# Mutations in a minibinder against an Acrobeloides nanus VWFA domain-containing protein

The starting design, a 72-residue minibinder, paired its strands with those of its target, a VWFA domain-containing protein from Acrobeloides nanus.

Target sequence: MGASNLRQLSLSLSSEFSQIPIGPNSTRIAIITYSDTATVVADLRELNSSADVSKALLSLKVSNSSSAAGINDAMLFAHGVADACYGDTQCNIDHSLVYVVIGASLK

Starting design: MDFFKDLKDSNTAFLLIGYSDKFDDFLKEYKSKKIIDDILDFAKKTGNDAFIFDFDAESGKFQVKYPVPLNQ

This is the structural model for those sequences.
């Protein structure tokens, strides 16, 4: 049940990003997952196309934790990813940074 | 809301994706005032925009729970 719902999330996100140019001169995407803890799935330099974003999203694995408290670690990890990009034009962090926080509902 | 469209012009995004196969307890905490306040406080402290979505797996659609618009 959970794996099917995660697949739906990954497909829907992949669809949303299919029209967005990804790269050092356009949009950069980092992916961090969370439940009770957080994991950096991809930093700002790893995904170089919308296809790369889709591949990363479709590779996500089901969490078996009931907690959402890992969002705090995820936010700290996002800050650390940006900080590691200091002076690196490949990361495109001189522009606005946006946090997209998603919680999956299993209705 | 056209959030994903607004990303296409040089915005850099951190996708913070929360999901659990124990969805009832996860959703209760995710929707709590504490978690929402923590996200908004983080966005304020870093000077960045935050968008908070609920994803409905049955419909496959994102629903904005708390819009913090992109500024500047």
């Amino acid at each position: 049940m959970g794996a099917s719902n995660l697949r739906q999330l990954s497909l829907s996100l992949s669809s949303e990003f299919s029209q967005i140019p990804i790269g050092p001169n356009s949009t950069r995407i980092a992916i961090i997952t969370y439940s009770d803890t957080a994991t950096v799935v991809a930093d700002l330099r790893e995904l170089n196309s919308s296809a790369d974003v889709s591949k990363a999203l479709l590779s996500l694995k089901v969490s078996n934790s009931s907690s959402a408290a890992g969002i705090n670690d995820a936010m700290l990890f996002a800050h650390g990813v940006a900080d590691a990009c200091y002076g690196d034009t490949q990361c495109n962090i001189d522009h606005s940074l946006v946090y997209v926080v998603i919680g999956a509902s299993l209705k | 809301m056209d959030f994903f469209k607004d990303l296409k012009d040089s915005n850099t995004a951190f996708l913070l994706i929360g999901y659990s196969d124990k969805f009832d307890d996860f959703l209760k905490e995710y929707k709590s005032k504490k978690i929402i306040d923590d996200i908004l406080d983080f966005a304020k402290k870093t000077g960045n925009d935050a968008f908070i979505f609920d994803f409905d797996a049955e419909s496959g659609k994102f629903q904005v729970k708390y819009p913090v618009p992109l500024n500047q």

The binder's first strand, including Thr12 to Gly18, hydrogen-bonded to target Arg28 to Tyr34 on one side and target Val98 to Ala104 on the other. Its second strand followed the latter segment's opposite edge, and its helices added mostly hydrophobic contacts. Residues below are the binder's unless assigned to the target. All structures and outcomes are computed predictions, untested by experiment.

## Variant 1

On mutation of leucine 7 to methionine and leucine 16 to lysine, predicted binding fell sharply, leaving no reliable model of the complex. Leu16 had lain among target Tyr34, Ile71, Met75 and Val101, where a charge was probably costly. Leu7, against target Phe17 and Val98, underwent the milder change.

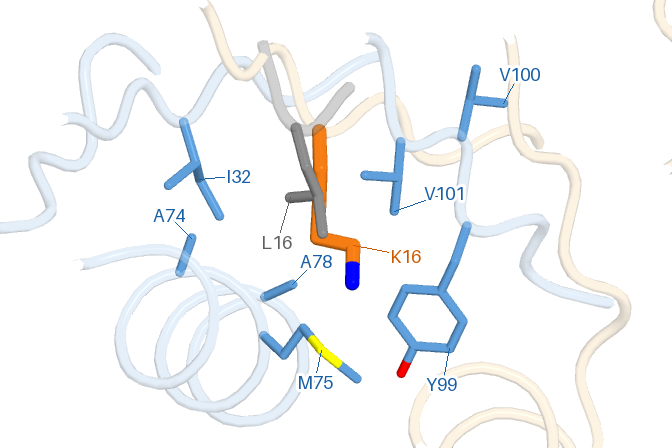
Leucine 16 to lysine near target Met75 and Val101, with the old side chain gray, the new orange and target residues blue. Only one of the repeated predictions is pictured each time, with dashes for its possible hydrogen bonds; the description keeps to bonds found in a majority of the models.

## Variant 2

Changing glutamate 29 to lysine and leucine 70 to glycine appeared to impair modelled binding. Glu29 had hydrogen-bonded to target Ser67 and the backbone of target Ala68 and Ala69, whereas lysine made no lasting contact. Position 70 stayed off the interface, so those lost bonds were the likelier cause.

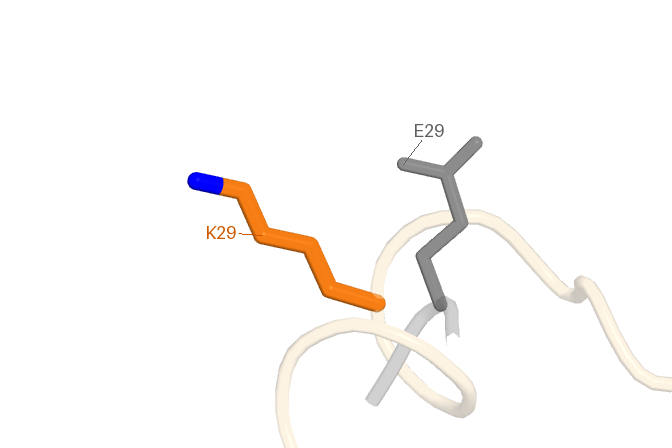
Glutamate 29 to lysine, with the old binder laid onto the new pose.

## Variant 3

With phenylalanines 23 and 26 changed to leucine, the binder's predicted hold loosened. Phe23 had rested against target Leu106, and Phe26 against target Tyr34 and Ala68. Both leucines merely grazed the target, suggesting that they lacked the rings' reach.

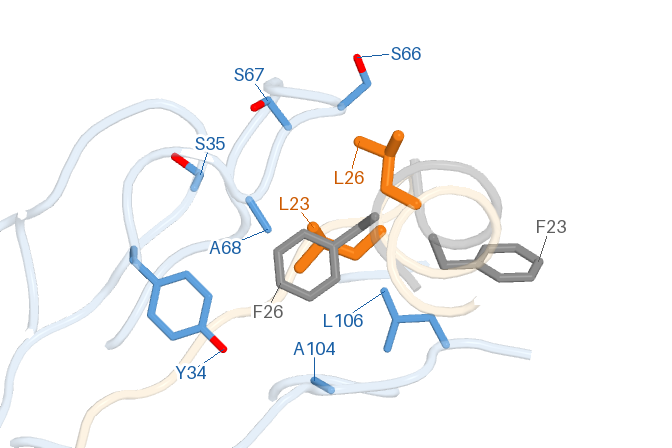
Phenylalanines 23 and 26 to leucine, near target Tyr34, Ala68 and Leu106.

## Variant 4

With leucine 15 to glutamine and isoleucine 35 to leucine in place, computed engagement was far worse than for the running best, and the binder's placement became uncertain. Leu15 had contacted target Phe17, Ile29, Ile31 and Val100, a nonpolar cluster probably unsuited to an amide. The exchange at position 35, beside target Ile71, was conservative.

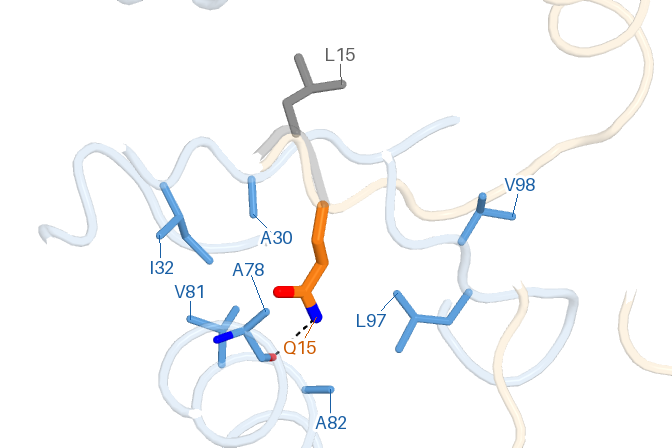
Leucine 15 to glutamine, near target Ala30, Ile32 and Val81.

## Variant 5

After mutation of aspartate 9 to asparagine and asparagine 71 to glutamine, affinity was expected to stay about level. Neither original loop residue had steadily touched the target, and Asn9 only brushed target Pro21, Ser26 and Thr27. The starting design remained the running best.

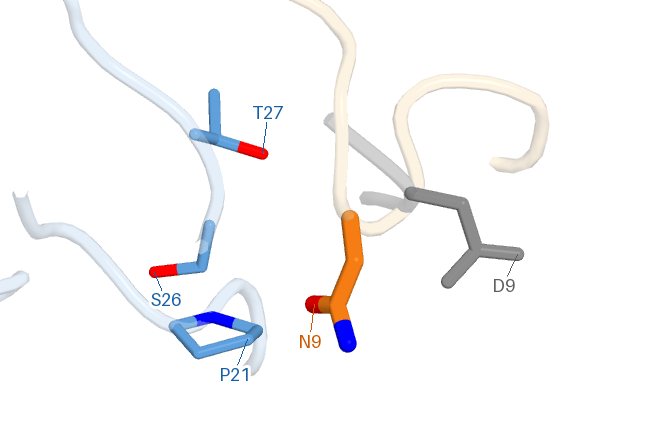
Aspartate 9 to asparagine, near target Pro21, Ser26 and Thr27.

## Variant 6

Under serine 20 to aspartate and asparagine 48 to isoleucine, the predicted interaction was favoured, and this variant became the running best. Position 20 traded a hydrogen bond to the backbone of target Ser65 for contact with target Ser66. Ile48 retained contact with target Leu97 and Tyr99 and added target Val98. Nearby, Ser10 gained a backbone bond to target Ser96. Neither mutation could be credited alone.

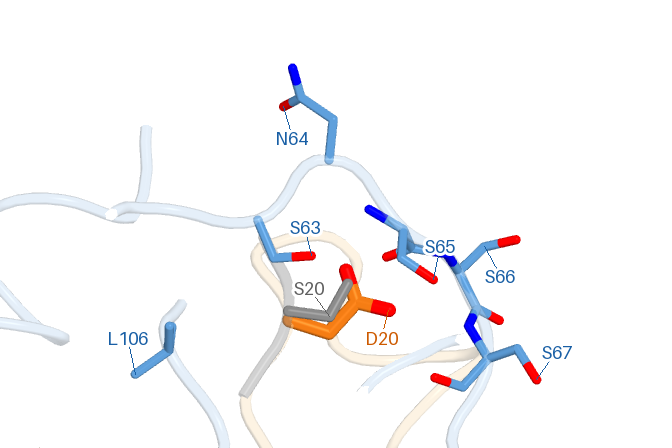
Serine 20 to aspartate, near target Ser65 and Ser66.

## Variant 7

On mutation of leucine 15 to tyrosine and phenylalanine 62 to histidine, predicted binding dropped steeply, and no dependable arrangement emerged. Like glutamine, tyrosine brought a polar group to the hydrophobic site of Leu15. Histidine may also have been too polar to replace Phe62 against target Leu9, Leu13 and Ile102.

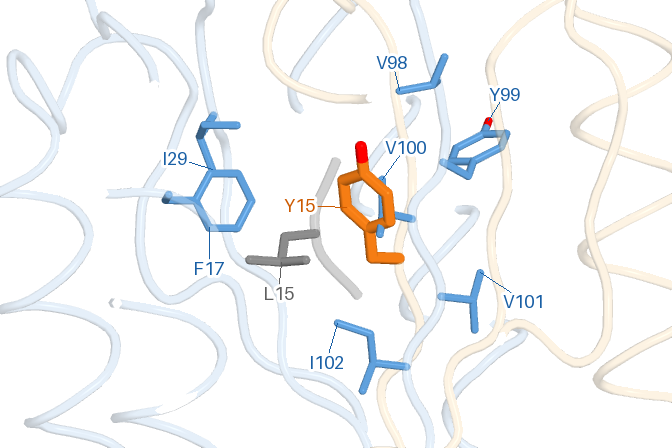
Leucine 15 to tyrosine, overlaid on the earlier pose near target Phe17, Ile29 and Val100.

## Variant 8

Changing alanine 13 to lysine and isoleucine 39 to phenylalanine appeared to impair computed binding severely, leaving the complex uncertain. Ala13 had paired with the backbone of target Arg28 and Ala30, while Ile39 had met target Ile71, Met75 and Val101. Either larger replacement could have crowded the interface.

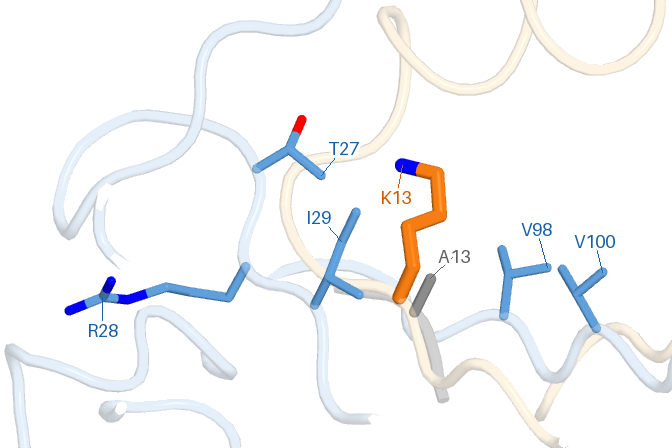
Alanine 13 to lysine, near target Arg28, Ile29 and Val98.

## Variant 9

With phenylalanine 23 to leucine and phenylalanine 55 to asparagine, the predicted hold loosened greatly, and the binder could not be placed reliably. Phe55 had covered target Gln8, Leu9, Ser12 and Ala104. Leu23 had still allowed a defined complex in variant 3, which implicated the loss of Phe55, although the backgrounds differed.

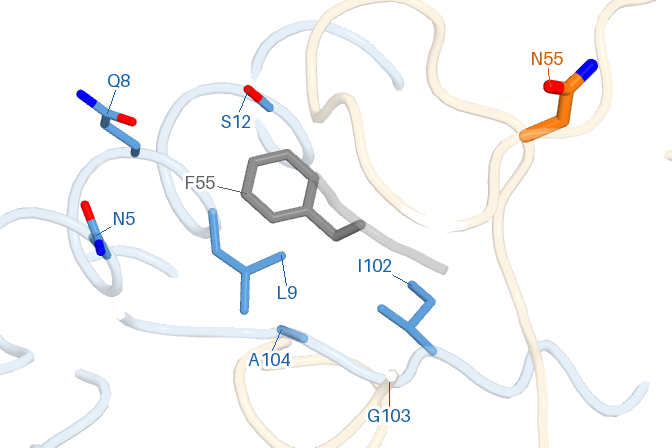
Phenylalanine 55 to asparagine, overlaid on the earlier pose near target Gln8, Leu9 and Ser12.

## Variant 10

With phenylalanines 4 and 14 changed to tyrosine, modelled engagement was far worse than for the running best, with no convincing binding mode. Phe4 had touched target Leu13, Glu16 and Phe17. Phe14 had filled a pocket including target Ala30, Leu44, Val81 and Leu97, where an added hydroxyl might have lacked room or a partner.

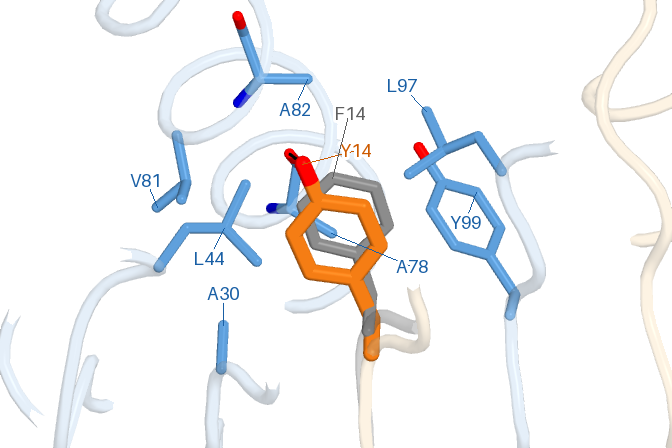
Phenylalanine 14 to tyrosine, near target Leu44, Val81 and Leu97.

## Variant 11

After mutation of phenylalanine 14 to tyrosine and aspartate 49 to serine, affinity was expected to decrease greatly, and the complex was again unresolved. Asp49 had bonded to target Tyr99 through its backbone, as serine also could. Suspicion therefore fell on Tyr14, though it was never tested alone.

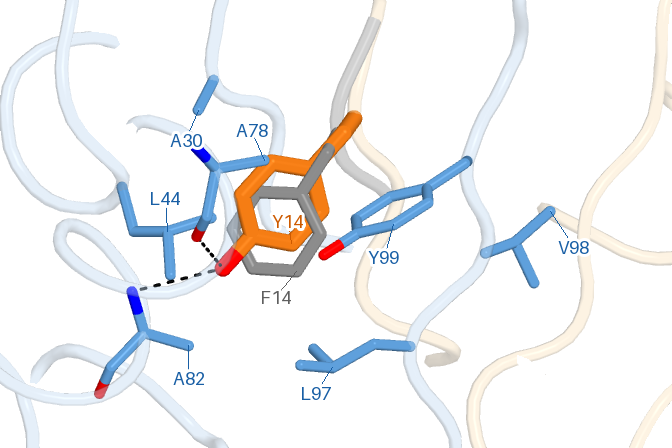
Phenylalanine 14 to tyrosine, near target Ala30, Ala78 and Tyr99.

## Variant 12

Under leucine 7 to histidine and tyrosine 19 to arginine, the predicted interaction was strongly disfavoured, with no trustworthy placement. Leu7 had touched target Phe17, and Tyr19 had spread across target Leu6, Leu9, Leu60 and Val62 while bonding to the backbone of target Lys61. The more polar replacements probably suited these surfaces poorly.

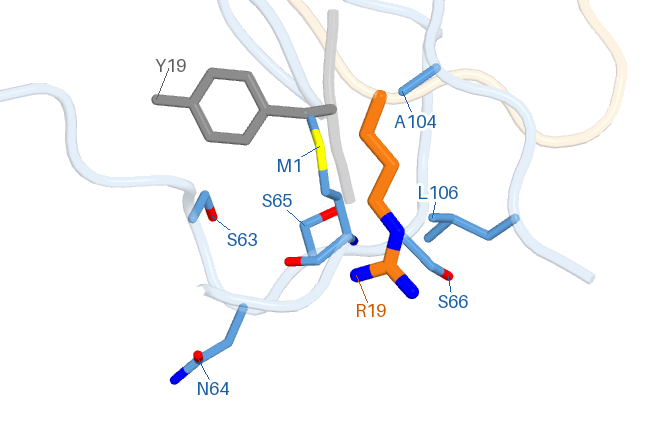
Tyrosine 19 to arginine, near target Met1, Ser63 and Leu106.

## Variant 13

On mutation of tyrosine 19 and aspartate 20 to valine, computed binding fell sharply, and the geometry became unreliable. Valine presumably could not span the broad site of the Tyr19 ring, though replacing Asp20 beside target Ser66 may have contributed.

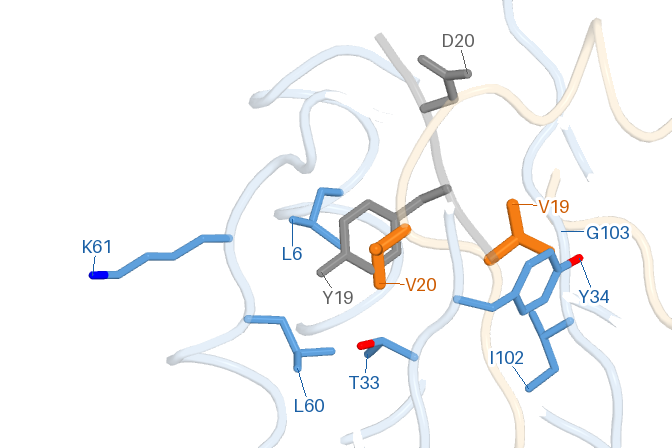
Tyrosine 19 and aspartate 20 to valine, near target Leu6, Thr33 and Leu60.

## Variant 14

Changing phenylalanine 14 to proline and glutamate 29 to valine appeared to impair predicted binding drastically, yielding no credible complex. Phe14 had paired with the backbone of target Val98 and Val100, and proline lacks both its aromatic ring and its amide hydrogen. Valine also removed the carboxylate that had bonded to the target loop at Ser67 to Ala69.

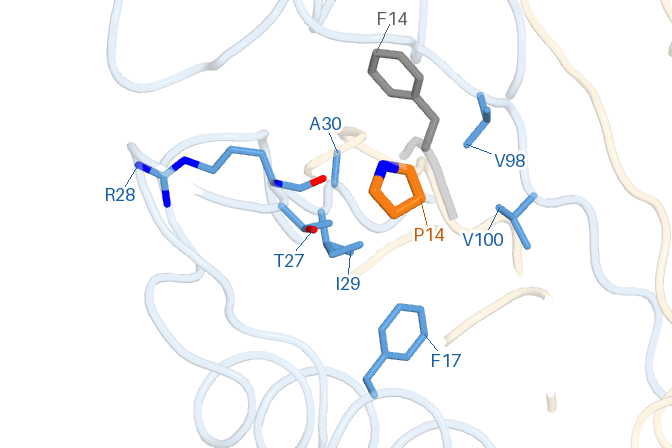
Phenylalanine 14 to proline, overlaid on the earlier pose near target Ala30, Val98 and Val100.

## Variant 15

With phenylalanine 42 to valine and isoleucine 48 to aspartate, the predicted hold tightened greatly, making this the running best. Phe42 had leaned on target Met75, Leu76 and Tyr99, whereas valine only skimmed target His79. Asp48 stayed against target Leu97 and Tyr99 and gained a hydrogen bond to the former's backbone. Leu15 regained target Ile29, and Leu16 picked up target Ala74 and Ala78. The new bond or better seating of the first strand may explain the gain, but the mutations were not separated.

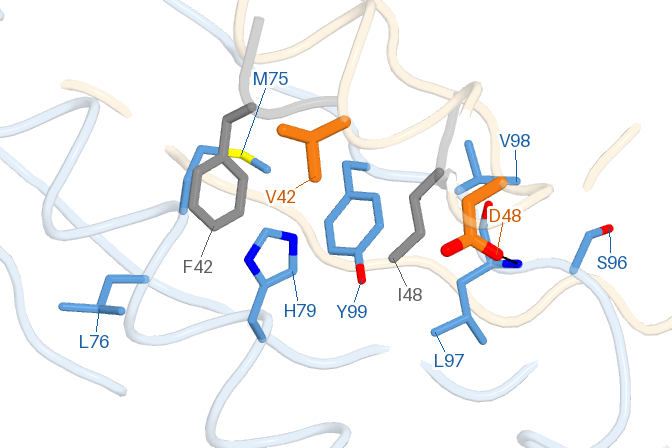
Isoleucine 48 to aspartate and phenylalanine 42 to valine, near target His79, Leu97 and Tyr99.

## Variant 16

With lysine 22 to leucine and phenylalanine 51 to aspartate in place, modelled engagement was far worse than for the running best. Asp51 preserved backbone pairing with target Tyr99 and Val101 but lost the ring's contact with target Val98. Position 22 lost its backbone bond to target Ala104. Either loss could have mattered.

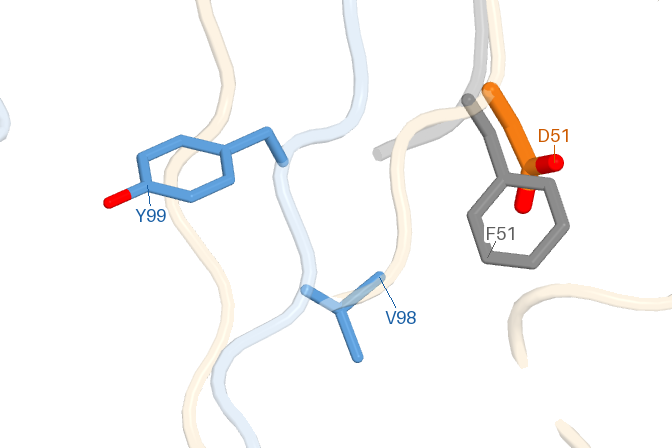
Phenylalanine 51 to aspartate, near target Val98 and Tyr99.

## Variant 17

After mutation of alanine 13 to proline and glycine 18 to valine, affinity was expected to decrease greatly. The binder shifted: position 13 switched its backbone pairing from target Arg28 and Ala30 to target Val98, and position 18 from target Ile102 to target Ile32 and Tyr34. The original arrangement probably had little room for larger residues, and proline cannot donate a backbone hydrogen bond.

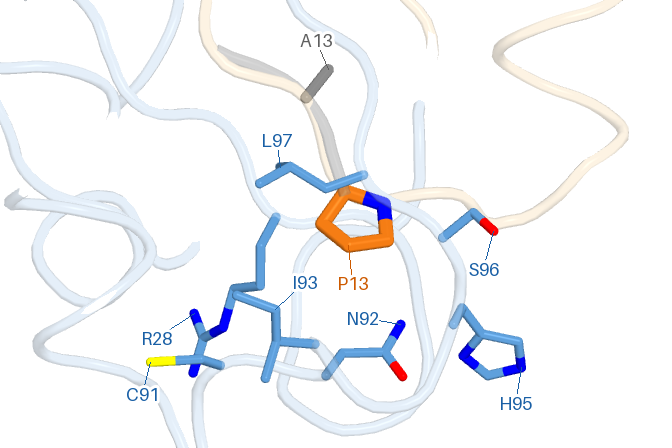
Alanine 13 to proline, near target Arg28, Asn92 and Leu97.

## What the target wants from a binder

Variant 15 was the overall best, with predicted binding far above that of the start. It carried serine 20 to aspartate, phenylalanine 42 to valine and asparagine 48 to aspartate.

Final design: MDFFKDLKDSNTAFLLIGYDDKFDDFLKEYKSKKIIDDILDVAKKTGDDAFIFDFDAESGKFQVKYPVPLNQ

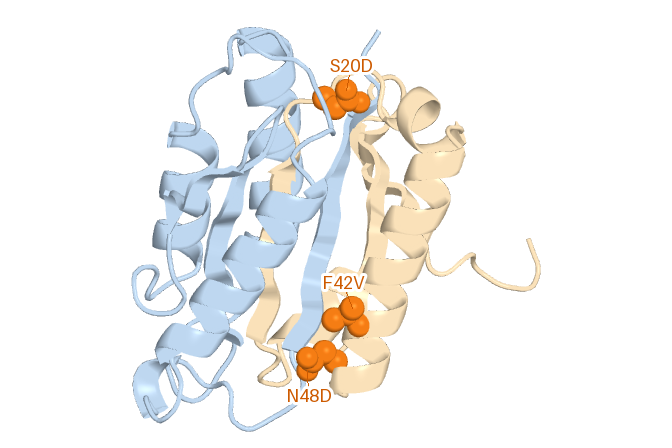
The final complex, with the target pale blue, the binder pale orange and side chains that differ from the start as orange spheres.

The predictions favoured a first strand paired along both edges, with small Ala13 and Gly18 flanking hydrophobic Phe14, Leu15 and Leu16. Around it, they favoured retaining aromatic rings at positions 4, 19, 23, 26, 51, 55 and 62. Aspartates suited loop positions 20 and 48, together with a compact valine at 42. Because mutations came in pairs, each preference remains an inference. The changes to avoid were polar or charged groups in hydrophobic sites, smaller replacements for those rings, and proline or added bulk in the first strand.